Student: The starting design is a nanobody against an S-protein homolog from olive, Olea europaea subsp. europaea. Both chains are numbered sequentially, without an antibody numbering scheme.

Target: MGYKPIVYSKKFNINFVNDLSNPITVRCLRGDWTARTGVPPHGGVAQFSFDCKDRDKPPILAQMYTVDSYYDLSVDIDIQKGCKDCAERGCFWSVRQDGLYQLINGKWVKVGYWDPDR

Starting nanobody: EVQLVESGGGQVETGGSLRLSCQASGSVSKMLEVAWFRQRPGKEREFVATILKHGGRITYGSSVKGRFTISRDNAKSTVYLQMNSLKPEDTAVYYCYALYRRVESWGQGTQVTVSS

Predicted structure:
């Protein structure tokens, strides 16, 4: 009966692919925690990993922008949903000239626009 | 940078209610995130509640869920925190937070004291 429970160190990954011809910055925020990285053009990838034990933390807000962009692309990821959907294979977004795409069931689906008022 | 001014703090008995307000100098509807954090005596600043622009997602810290409600009034550029069923462990300085584009802004804080 003393079997090991599910380990609280379970993690999930989110991945941002830069499909632009210019470098981008990806910044992730979760409350007062922040991390960011520059991502090379033409298919460069930024990966961020999060611990599933962080249930009392706010959603992750990811921002993506270039030096020239007036607006940012953004997406938010709930910790529980990230742990459910992104733990095994990760979740992937592609930053493109016309907006933000997410890989869903093997297909890229547009999920965001550079202009936040669209 | 957005200016944020909190108000509505004060002293209240256990079980009581308070409503905090946060007046923003810019349009709240354009902010990617508006939130409340608090710093309890001797503790690090902690998350209380947030509204994210995308999807209108509202999230609460587990210690306040079901007792506190975050809301906003875009016409008044104001964010609110309705605090019900207050406990002594809710005693803290409460901070308003906003993310506008790439710029994070913090208010100066308002003290909430919950007496036994």
């Amino acid at each position: 009966m003393g079997y090991k429970p599910i380990v609280y160190s379970k993690k999930f990954n989110i991945n941002f692919v830069n499909d632009l011809s210019n470098p981008i910055t990806v910044r992730c925020l979760r409350g007062d925690w922040t991390a960011r990285t520059g991502v090379p053009p033409h298919g460069g990838v930024a990966q961020f990993s999060f611990d599933c034990k962080d249930r009392d933390k706010p959603p992750i807000l990811a921002q993506m922008y270039t030096v020239d962009s007036y607006y940012d692309l953004s997406v938010d990821i709930d910790i529980q949903k990230g742990c459910k959907d992104c733990a095994e294979r990760g979740c992937f977004w592609s930053v493109r000239q016309d907006g933000l795409y997410q890989l869903i069931n093997g297909k890229w689906v547009k999920v965001g626009y550079w202009d936040p008022d669209r | 940078e957005v200016q944020l001014v909190e108000s509505g703090g004060g002293q209240v008995e256990t079980g009581g209610s308070l409503r905090l307000s946060c007046q923003a100098s810019g349009s709240v509807s354009k902010m990617l995130e508006v939130a409340w954090f608090r710093q309890r005596p001797g503790k690090e600043r902690e998350f209380v509640a947030t509204i994210l622009k995308h999807g209108g997602r509202i999230t609460y810290g587990s210690s306040v869920k079901g007792r506190f409600t975050i809301s906003r009034d875009n016409a008044k550029s104001t964010v609110y925190l309705q605090m019900n069923s207050l406990k002594p462990e809710d005693t803290a300085v409460y901070y308003c937070y906003a993310l506008y584009r790439r710029v994070e802004s913090w208010g100066q804080g308002t003290q909430v004291t919950v007496s036994s």

How does it sit?

Tutor: The structures and binding outcomes here are all predictions, not measurements. The nanobody covers several target strands and neighboring loops. In CDR3, Arg101 and Arg102 form backbone hydrogen bonds with the target's Gln63 and Arg27, and Arg102 makes a salt bridge with its Asp72. CDR2 lies against the target's Pro59, Ser74 and Asp76, while framework residues meet its Gly31, Asp32, Asp56 and Pro58.

Student: What does the first step, L32N+R57K+R101T, do?

Tutor: Computed binding goes down sharply, and the nanobody has no reliable placement. In the starting design, Leu32 rests against the target's Gln63, Arg57 pairs with its Asp76, and Arg101 lies along its Tyr70. Changing all three may loosen several holds at once, but their effects cannot be separated.

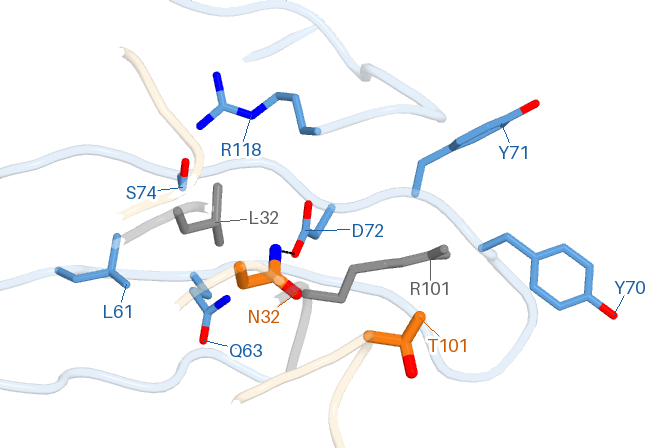
R101T and L32N near the target's Gln63 and Tyr70, with old side chains gray, new ones orange and target residues blue. Dashes in these pictures mark polar contacts in a single prediction; the text goes by what most predictions agree on, which may be fewer bonds.

Student: And L32V+R102K?

Tutor: It comes out far behind in the prediction, without a dependable pose. Valine shortens the side chain facing the target's Gln63. Lysine keeps the charge of Arg102 but lacks its branched guanidinium group, which can donate several hydrogen bonds. Serving both the target's Asp72 and the backbone of its Ser69 may take more than charge.

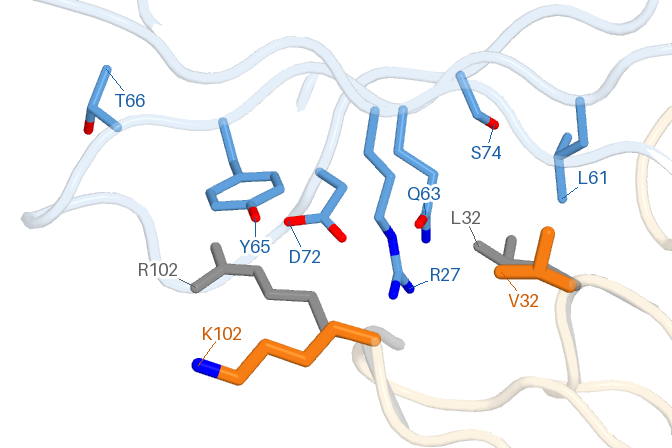
R102K and L32V, overlaid on the earlier pose, near the target's Arg27, Gln63, Tyr65 and Asp72.

Student: How does L32H+H54Y+L99K fare?

Tutor: It is predicted to impair binding severely, leaving the placement uncertain. The nanobody's His54 hydrogen-bonds to the target's Ser74, and its Leu32 and Leu99 touch the target's Gln63 and Leu29. Putting a charged lysine against that leucine could be costly, though either new ring might also fit poorly.

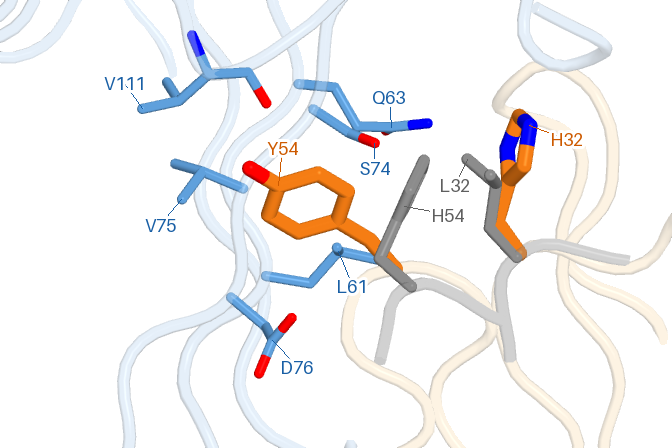
H54Y and L32H, overlaid on the earlier pose, near the target's Gln63, Ser74 and Asp76.

Student: What about T50Y+R101M?

Tutor: The pair is predicted to be very damaging, and no trustworthy pose emerges. Thr50 in CDR2 only grazes the target's Pro59, so a tyrosine may not have room there. Methionine also removes the charge of Arg101 beside the target's Tyr70. The starting design remains the incumbent.

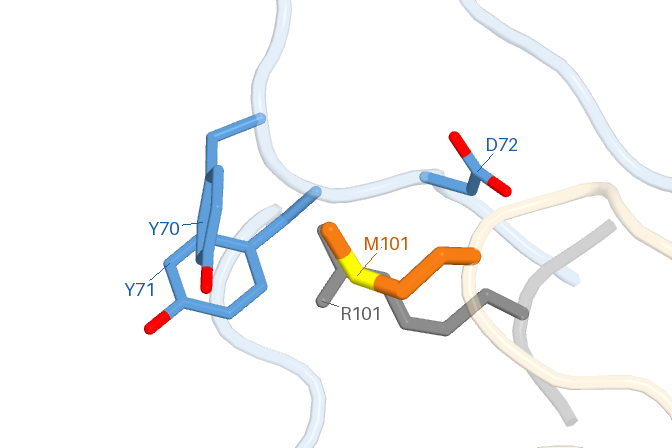
R101M beside the target's Tyr70, Tyr71 and Asp72.

Student: Next is H54K+E104K.

Tutor: Computed binding goes up, and this becomes the incumbent. Lys54 gives up the histidine's hydrogen bond to the target's Ser74 and only brushes that residue, Asp76 and Val111. In CDR3, Lys104 keeps the glutamate's contact with the target's Leu29 and adds a hydrogen bond to its Thr34. Extra positive charge may suit this aspartate-rich site, but neither mutation can take the credit alone.

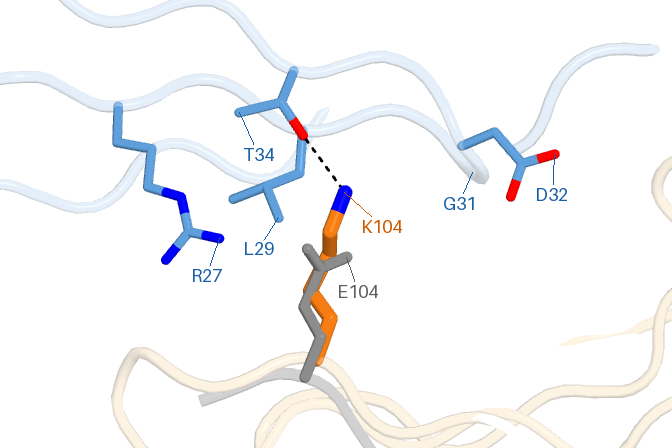
E104K among the target's Arg27, Leu29 and Thr34.

Student: On that background, what does K53H+Y97F do?

Tutor: Computed binding is essentially unchanged, so the incumbent stays. Lys53 in CDR2 scarcely reaches the target's Asp117, whereas His53 hydrogen-bonds to its Ser74 and Asp76. Phe97 in CDR3, like the tyrosine, makes only faint contact. Elsewhere, the nanobody's Lys54 gains a salt bridge to the target's Asp115, and its Ser62 loses a backbone hydrogen bond to the target's Asp56. New contacts need not add up to a predicted gain.

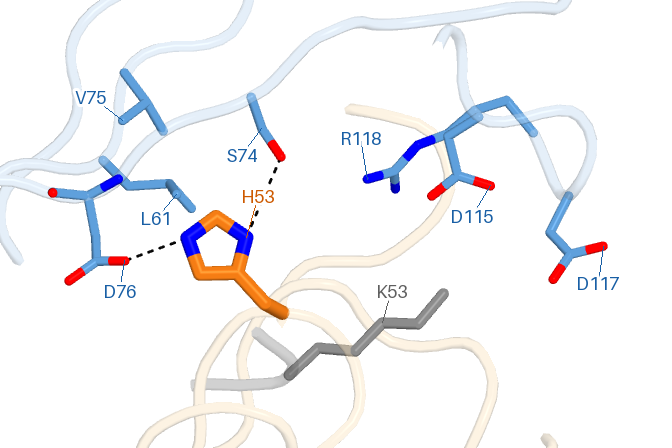
K53H near the target's Ser74, Asp76 and Asp117.

Student: And L32A+L52G+R101Y?

Tutor: That falls far behind in the prediction, with no settled pose. Glycine removes the Leu52 side chain that covers the target's Pro59 and Asp76, and alanine trims Leu32, now in light contact with its Leu61 and Gln63. Lost hydrophobic surface is a plausible cause. The separate effect of tyrosine replacing Arg101, against the target's Tyr70, is unknown.

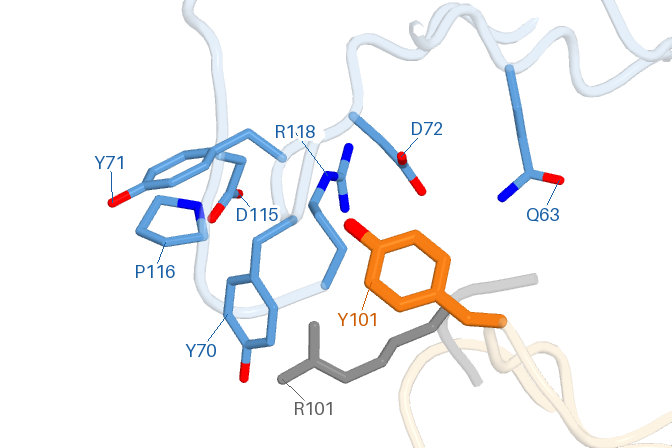
R101Y, overlaid on the earlier pose, near the target's Gln63, Tyr70 and Arg118.

Student: What happens with E33Y+R101Y+K104E?

Tutor: It is predicted to improve binding and becomes the incumbent. Glu33 in CDR1 had no consistent partner, but Tyr33 nestles against the target's Leu29, Arg30 and Leu61 and hydrogen-bonds to the backbone of its Pro59. A ring with a hydroxyl suits such a mix of greasy side chains and exposed backbone.

Tyr101 keeps the backbone bond to the target's Gln63 and lies against its Tyr70 and Arg118, so this mutation need not have caused the previous step's drop. Position 104 returns to glutamate and loses its bond to the target's Thr34, while the nanobody's Lys30 and Lys53 gain bonds to the target's Arg118 and Asp117. Tyr33 looks important, though it is not isolated.

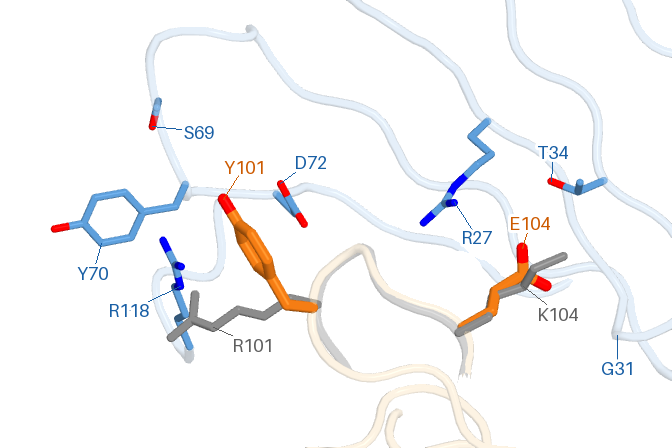
R101Y and K104E with the target's Arg27, Thr34, Tyr70 and Arg118.

Student: How about K53H+L99H+Y100W?

Tutor: Computed binding drops steeply. His99 still touches the target's Leu29 and adds a hydrogen bond to its Arg27. However, His53 loses the lysine's salt bridge to the target's Asp117, and Trp100 loses the tyrosine's contact with its Arg118. The nanobody's Tyr101 also leaves the target's Tyr70. K53H was tolerated in an earlier prediction, so suspicion falls on the CDR3 mutations, unless that newer salt bridge now matters.

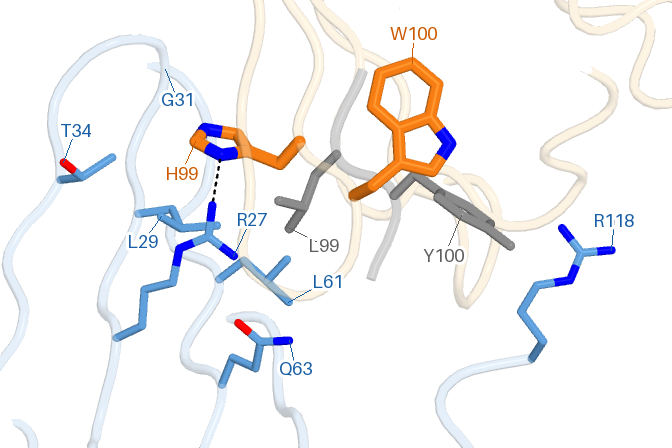
L99H and Y100W near the target's Arg27, Leu29 and Arg118.

Student: What does L52I+Y101G give?

Tutor: It comes out ahead in the prediction, and both mutations are carried forward. Ile52 covers the target's Pro59 and Asp76 as leucine did. Gly101 gives up the ring's contacts with the target's Tyr70 and Arg118 but keeps the backbone bond to its Gln63, which needs no side chain.

The nanobody's Tyr33, Thr50 and Leu99 gain contacts with the target's Gly31, Pro58 and Arg27, respectively, although the Lys53 salt bridge disappears. Perhaps less bulk lets the nanobody settle more snugly, but isoleucine could contribute too.

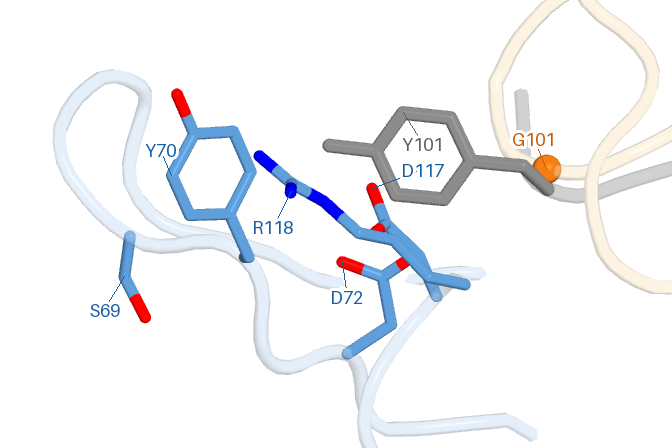
Y101G near the target's Tyr70, Asp72 and Arg118.

Student: Then T50L+T59H?

Tutor: This is predicted to impair binding greatly. Thr50 sits against the target's Pro58 and Pro59, yet the larger Leu50 hardly meets them. His59 keeps the threonine's contact with the target's Pro59. The nanobody's Phe47 and Tyr33 lose the target's Lys57 and Gly31, suggesting that extra bulk beside the rigid prolines shifts the fit.

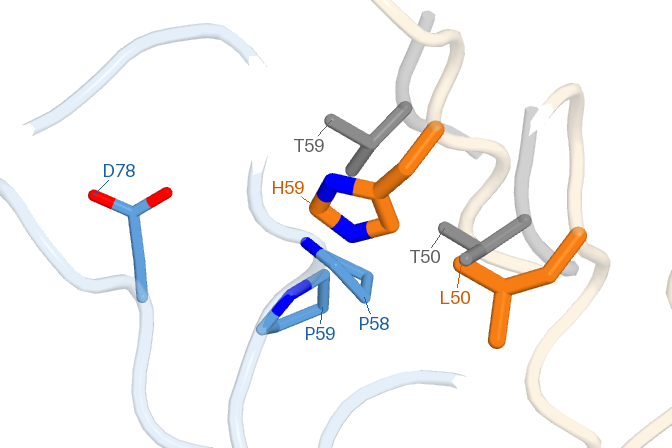
T50L and T59H beside the target's Pro58, Pro59 and Asp78.

Student: And K30G+Y33F+R102V?

Tutor: Computed binding goes down a long way, and the pose becomes unreliable. Glycine removes the side chain of Lys30, which runs along the target's Asp117 and Arg118. Phenylalanine lacks the Tyr33 hydroxyl, the likely partner of the target's Pro59 backbone. Valine cannot replace the salt bridges that Arg102 now makes to the target's Asp72 and Asp117. Any of these could matter.

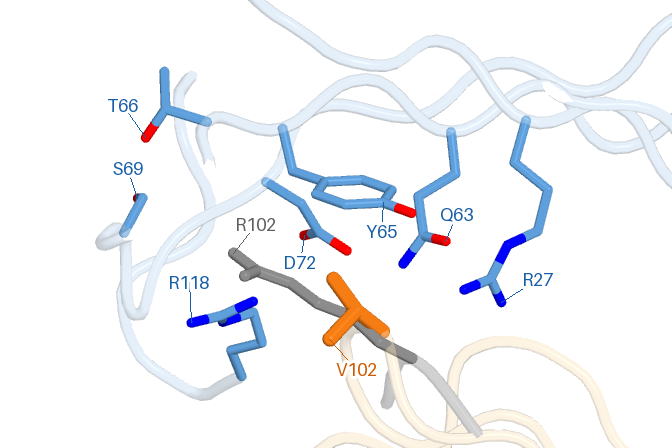
R102V near the target's Arg27, Tyr65, Ser69 and Asp72.

Student: What about R102L+E104F?

Tutor: It is predicted to be highly damaging, with no clear placement. In the incumbent, Glu104 forms a salt bridge with the target's Arg27 and a hydrogen bond with its Thr34. Hydrophobic side chains can supply neither these nor the salt bridges of Arg102, which probably leaves the target's charges poorly partnered.

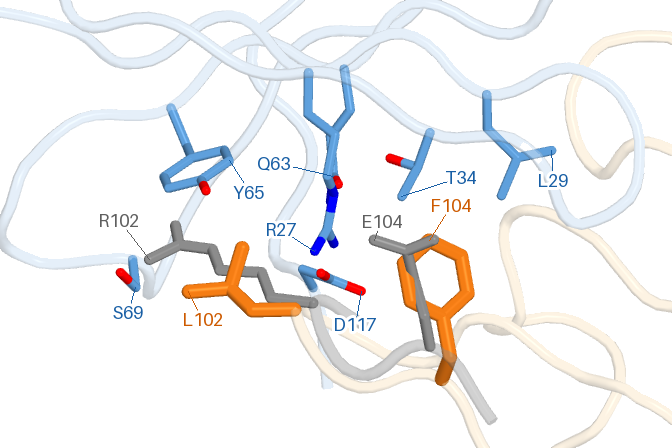
R102L and E104F near the target's Arg27, Thr34, Tyr65 and Asp117.

Student: How does Y33E+K54V do?

Tutor: It lands far behind in the prediction and lacks a credible pose. Glutamate removes the ring resting on the target's Leu29, Gly31 and Leu61, while valine replaces Lys54, which now bonds to the backbone of the target's Ser74. Earlier designs held a pose with Glu33, so either this fit has come to depend on tyrosine or Val54 shares the blame.

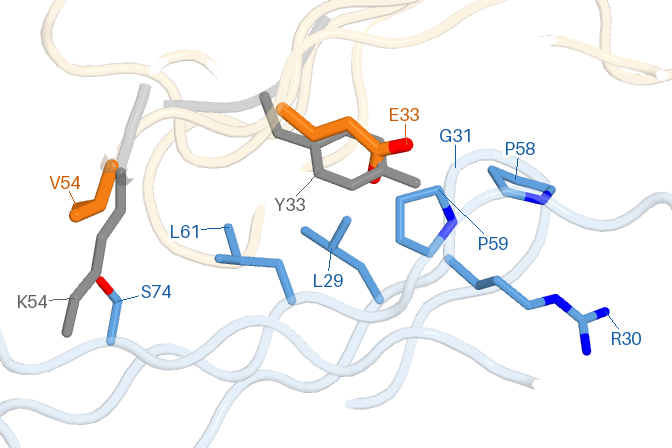
Y33E and K54V, overlaid on the earlier pose, near the target's Leu29, Pro59, Leu61 and Ser74.

Student: And K30W+R102F+E104R?

Tutor: Computed binding falls heavily, and the placement is again uncertain. Aromatic rings replace Lys30 and Arg102, both positive partners of the target's Asp117, and Arg104 would face the like-charged Arg27 of the target. Since Lys104 appeared in a design predicted to improve, positive charge there is not a sufficient explanation.

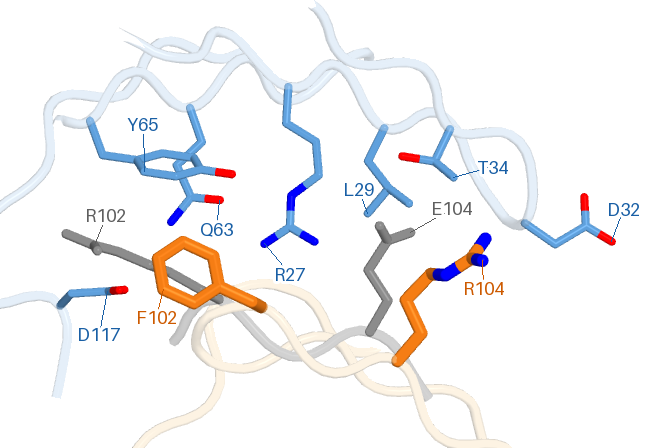
R102F and E104R near the target's Arg27, Thr34, Tyr65 and Asp117.

Student: What does Y97H+G101D do?

Tutor: It is predicted to impair binding, though less drastically. His97 only skims the target's Gly31, where tyrosine made firm contact. Asp101 keeps the backbone bond to the target's Gln63 but brings a negative charge near its Asp117, which may repel it. The nanobody's Tyr33 also loses the target's Leu29 and Gly31.

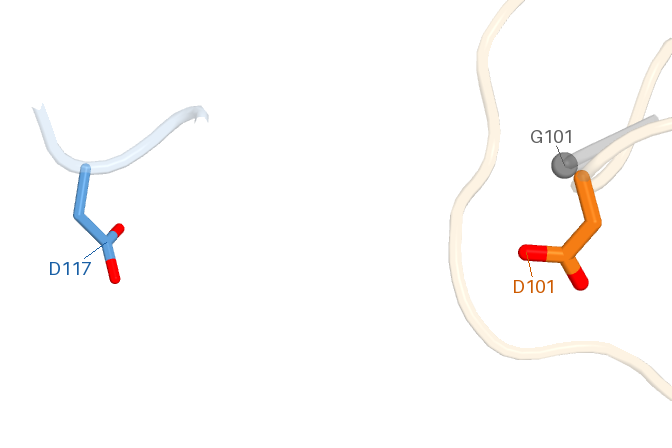
G101D near the target's Asp117.

Student: And Y33E+K54V+E104P?

Tutor: This comes out far behind in the prediction, with no dependable pose. Besides changing Tyr33 and Lys54 as before, it removes the bonds from Glu104 to the target's Arg27 and Thr34. Proline also constrains the backbone, but the other two mutations already gave a large predicted drop, so its own cost is unclear.

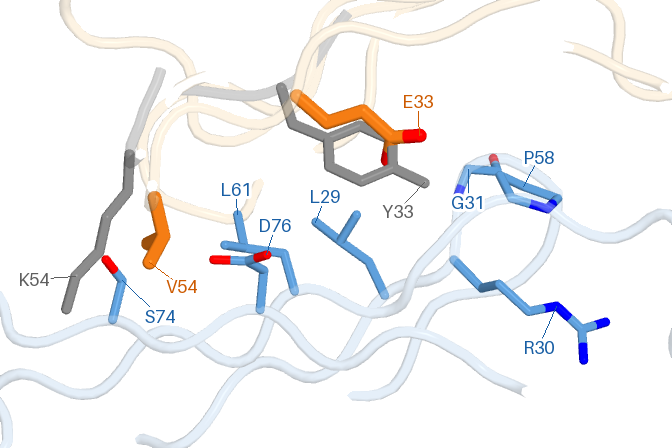
Y33E and K54V, overlaid on the earlier pose, near the target's Leu29, Leu61, Ser74 and Asp76.

Student: Which design is best overall?

Tutor: The incumbent from the L52I+Y101G step, which differs from the start by E33Y+L52I+H54K+R101G. It comes out far ahead of the start in the prediction, with a confidently modelled interface.

Final nanobody: EVQLVESGGGQVETGGSLRLSCQASGSVSKMLYVAWFRQRPGKEREFVATIIKKGGRITYGSSVKGRFTISRDNAKSTVYLQMNSLKPEDTAVYYCYALYGRVESWGQGTQVTVSS

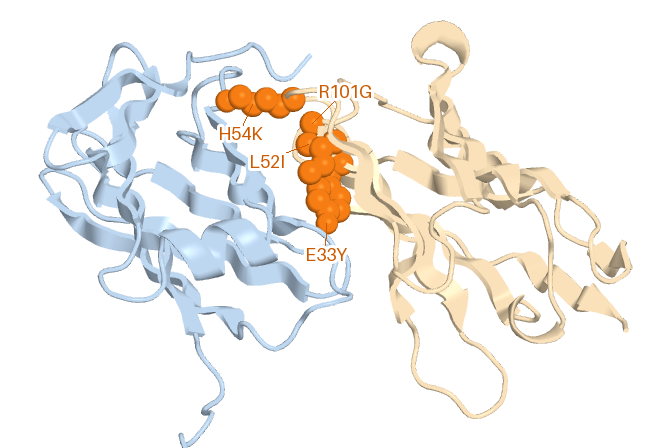
The final complex, with the target pale blue, the nanobody pale orange and side chains that differ from the start as orange spheres.

Student: So what does this target want from a binder?

Tutor: Mutations always came in groups, so single positions remain inferences. The predictions favor a hydrophobic core, with Tyr33 against the target's Leu29 and Leu61, Leu99 against its Leu29, and Phe37, Phe47, Ile52 and compact threonines at 50 and 59 around its two prolines.

Around that core they favor matched charges: Arg102 for the target's Asp72 and Asp117, Arg57 for its Asp76 and Asp78, and Lys30 along its C-terminal loop. Glu104 pairs with the target's Arg27, though lysine also served there, and Lys54 reaches its Ser74 backbone. At the nanobody's position 101, the backbone bond to the target's Gln63 is the constant, and glycine suffices.

The predictions argue against added bulk beside the prolines, removing the side chain at 52 and an acid at 101. Every variant that replaced the nanobody's Leu32 or Arg102 fell far behind in the prediction, so both are best left in place.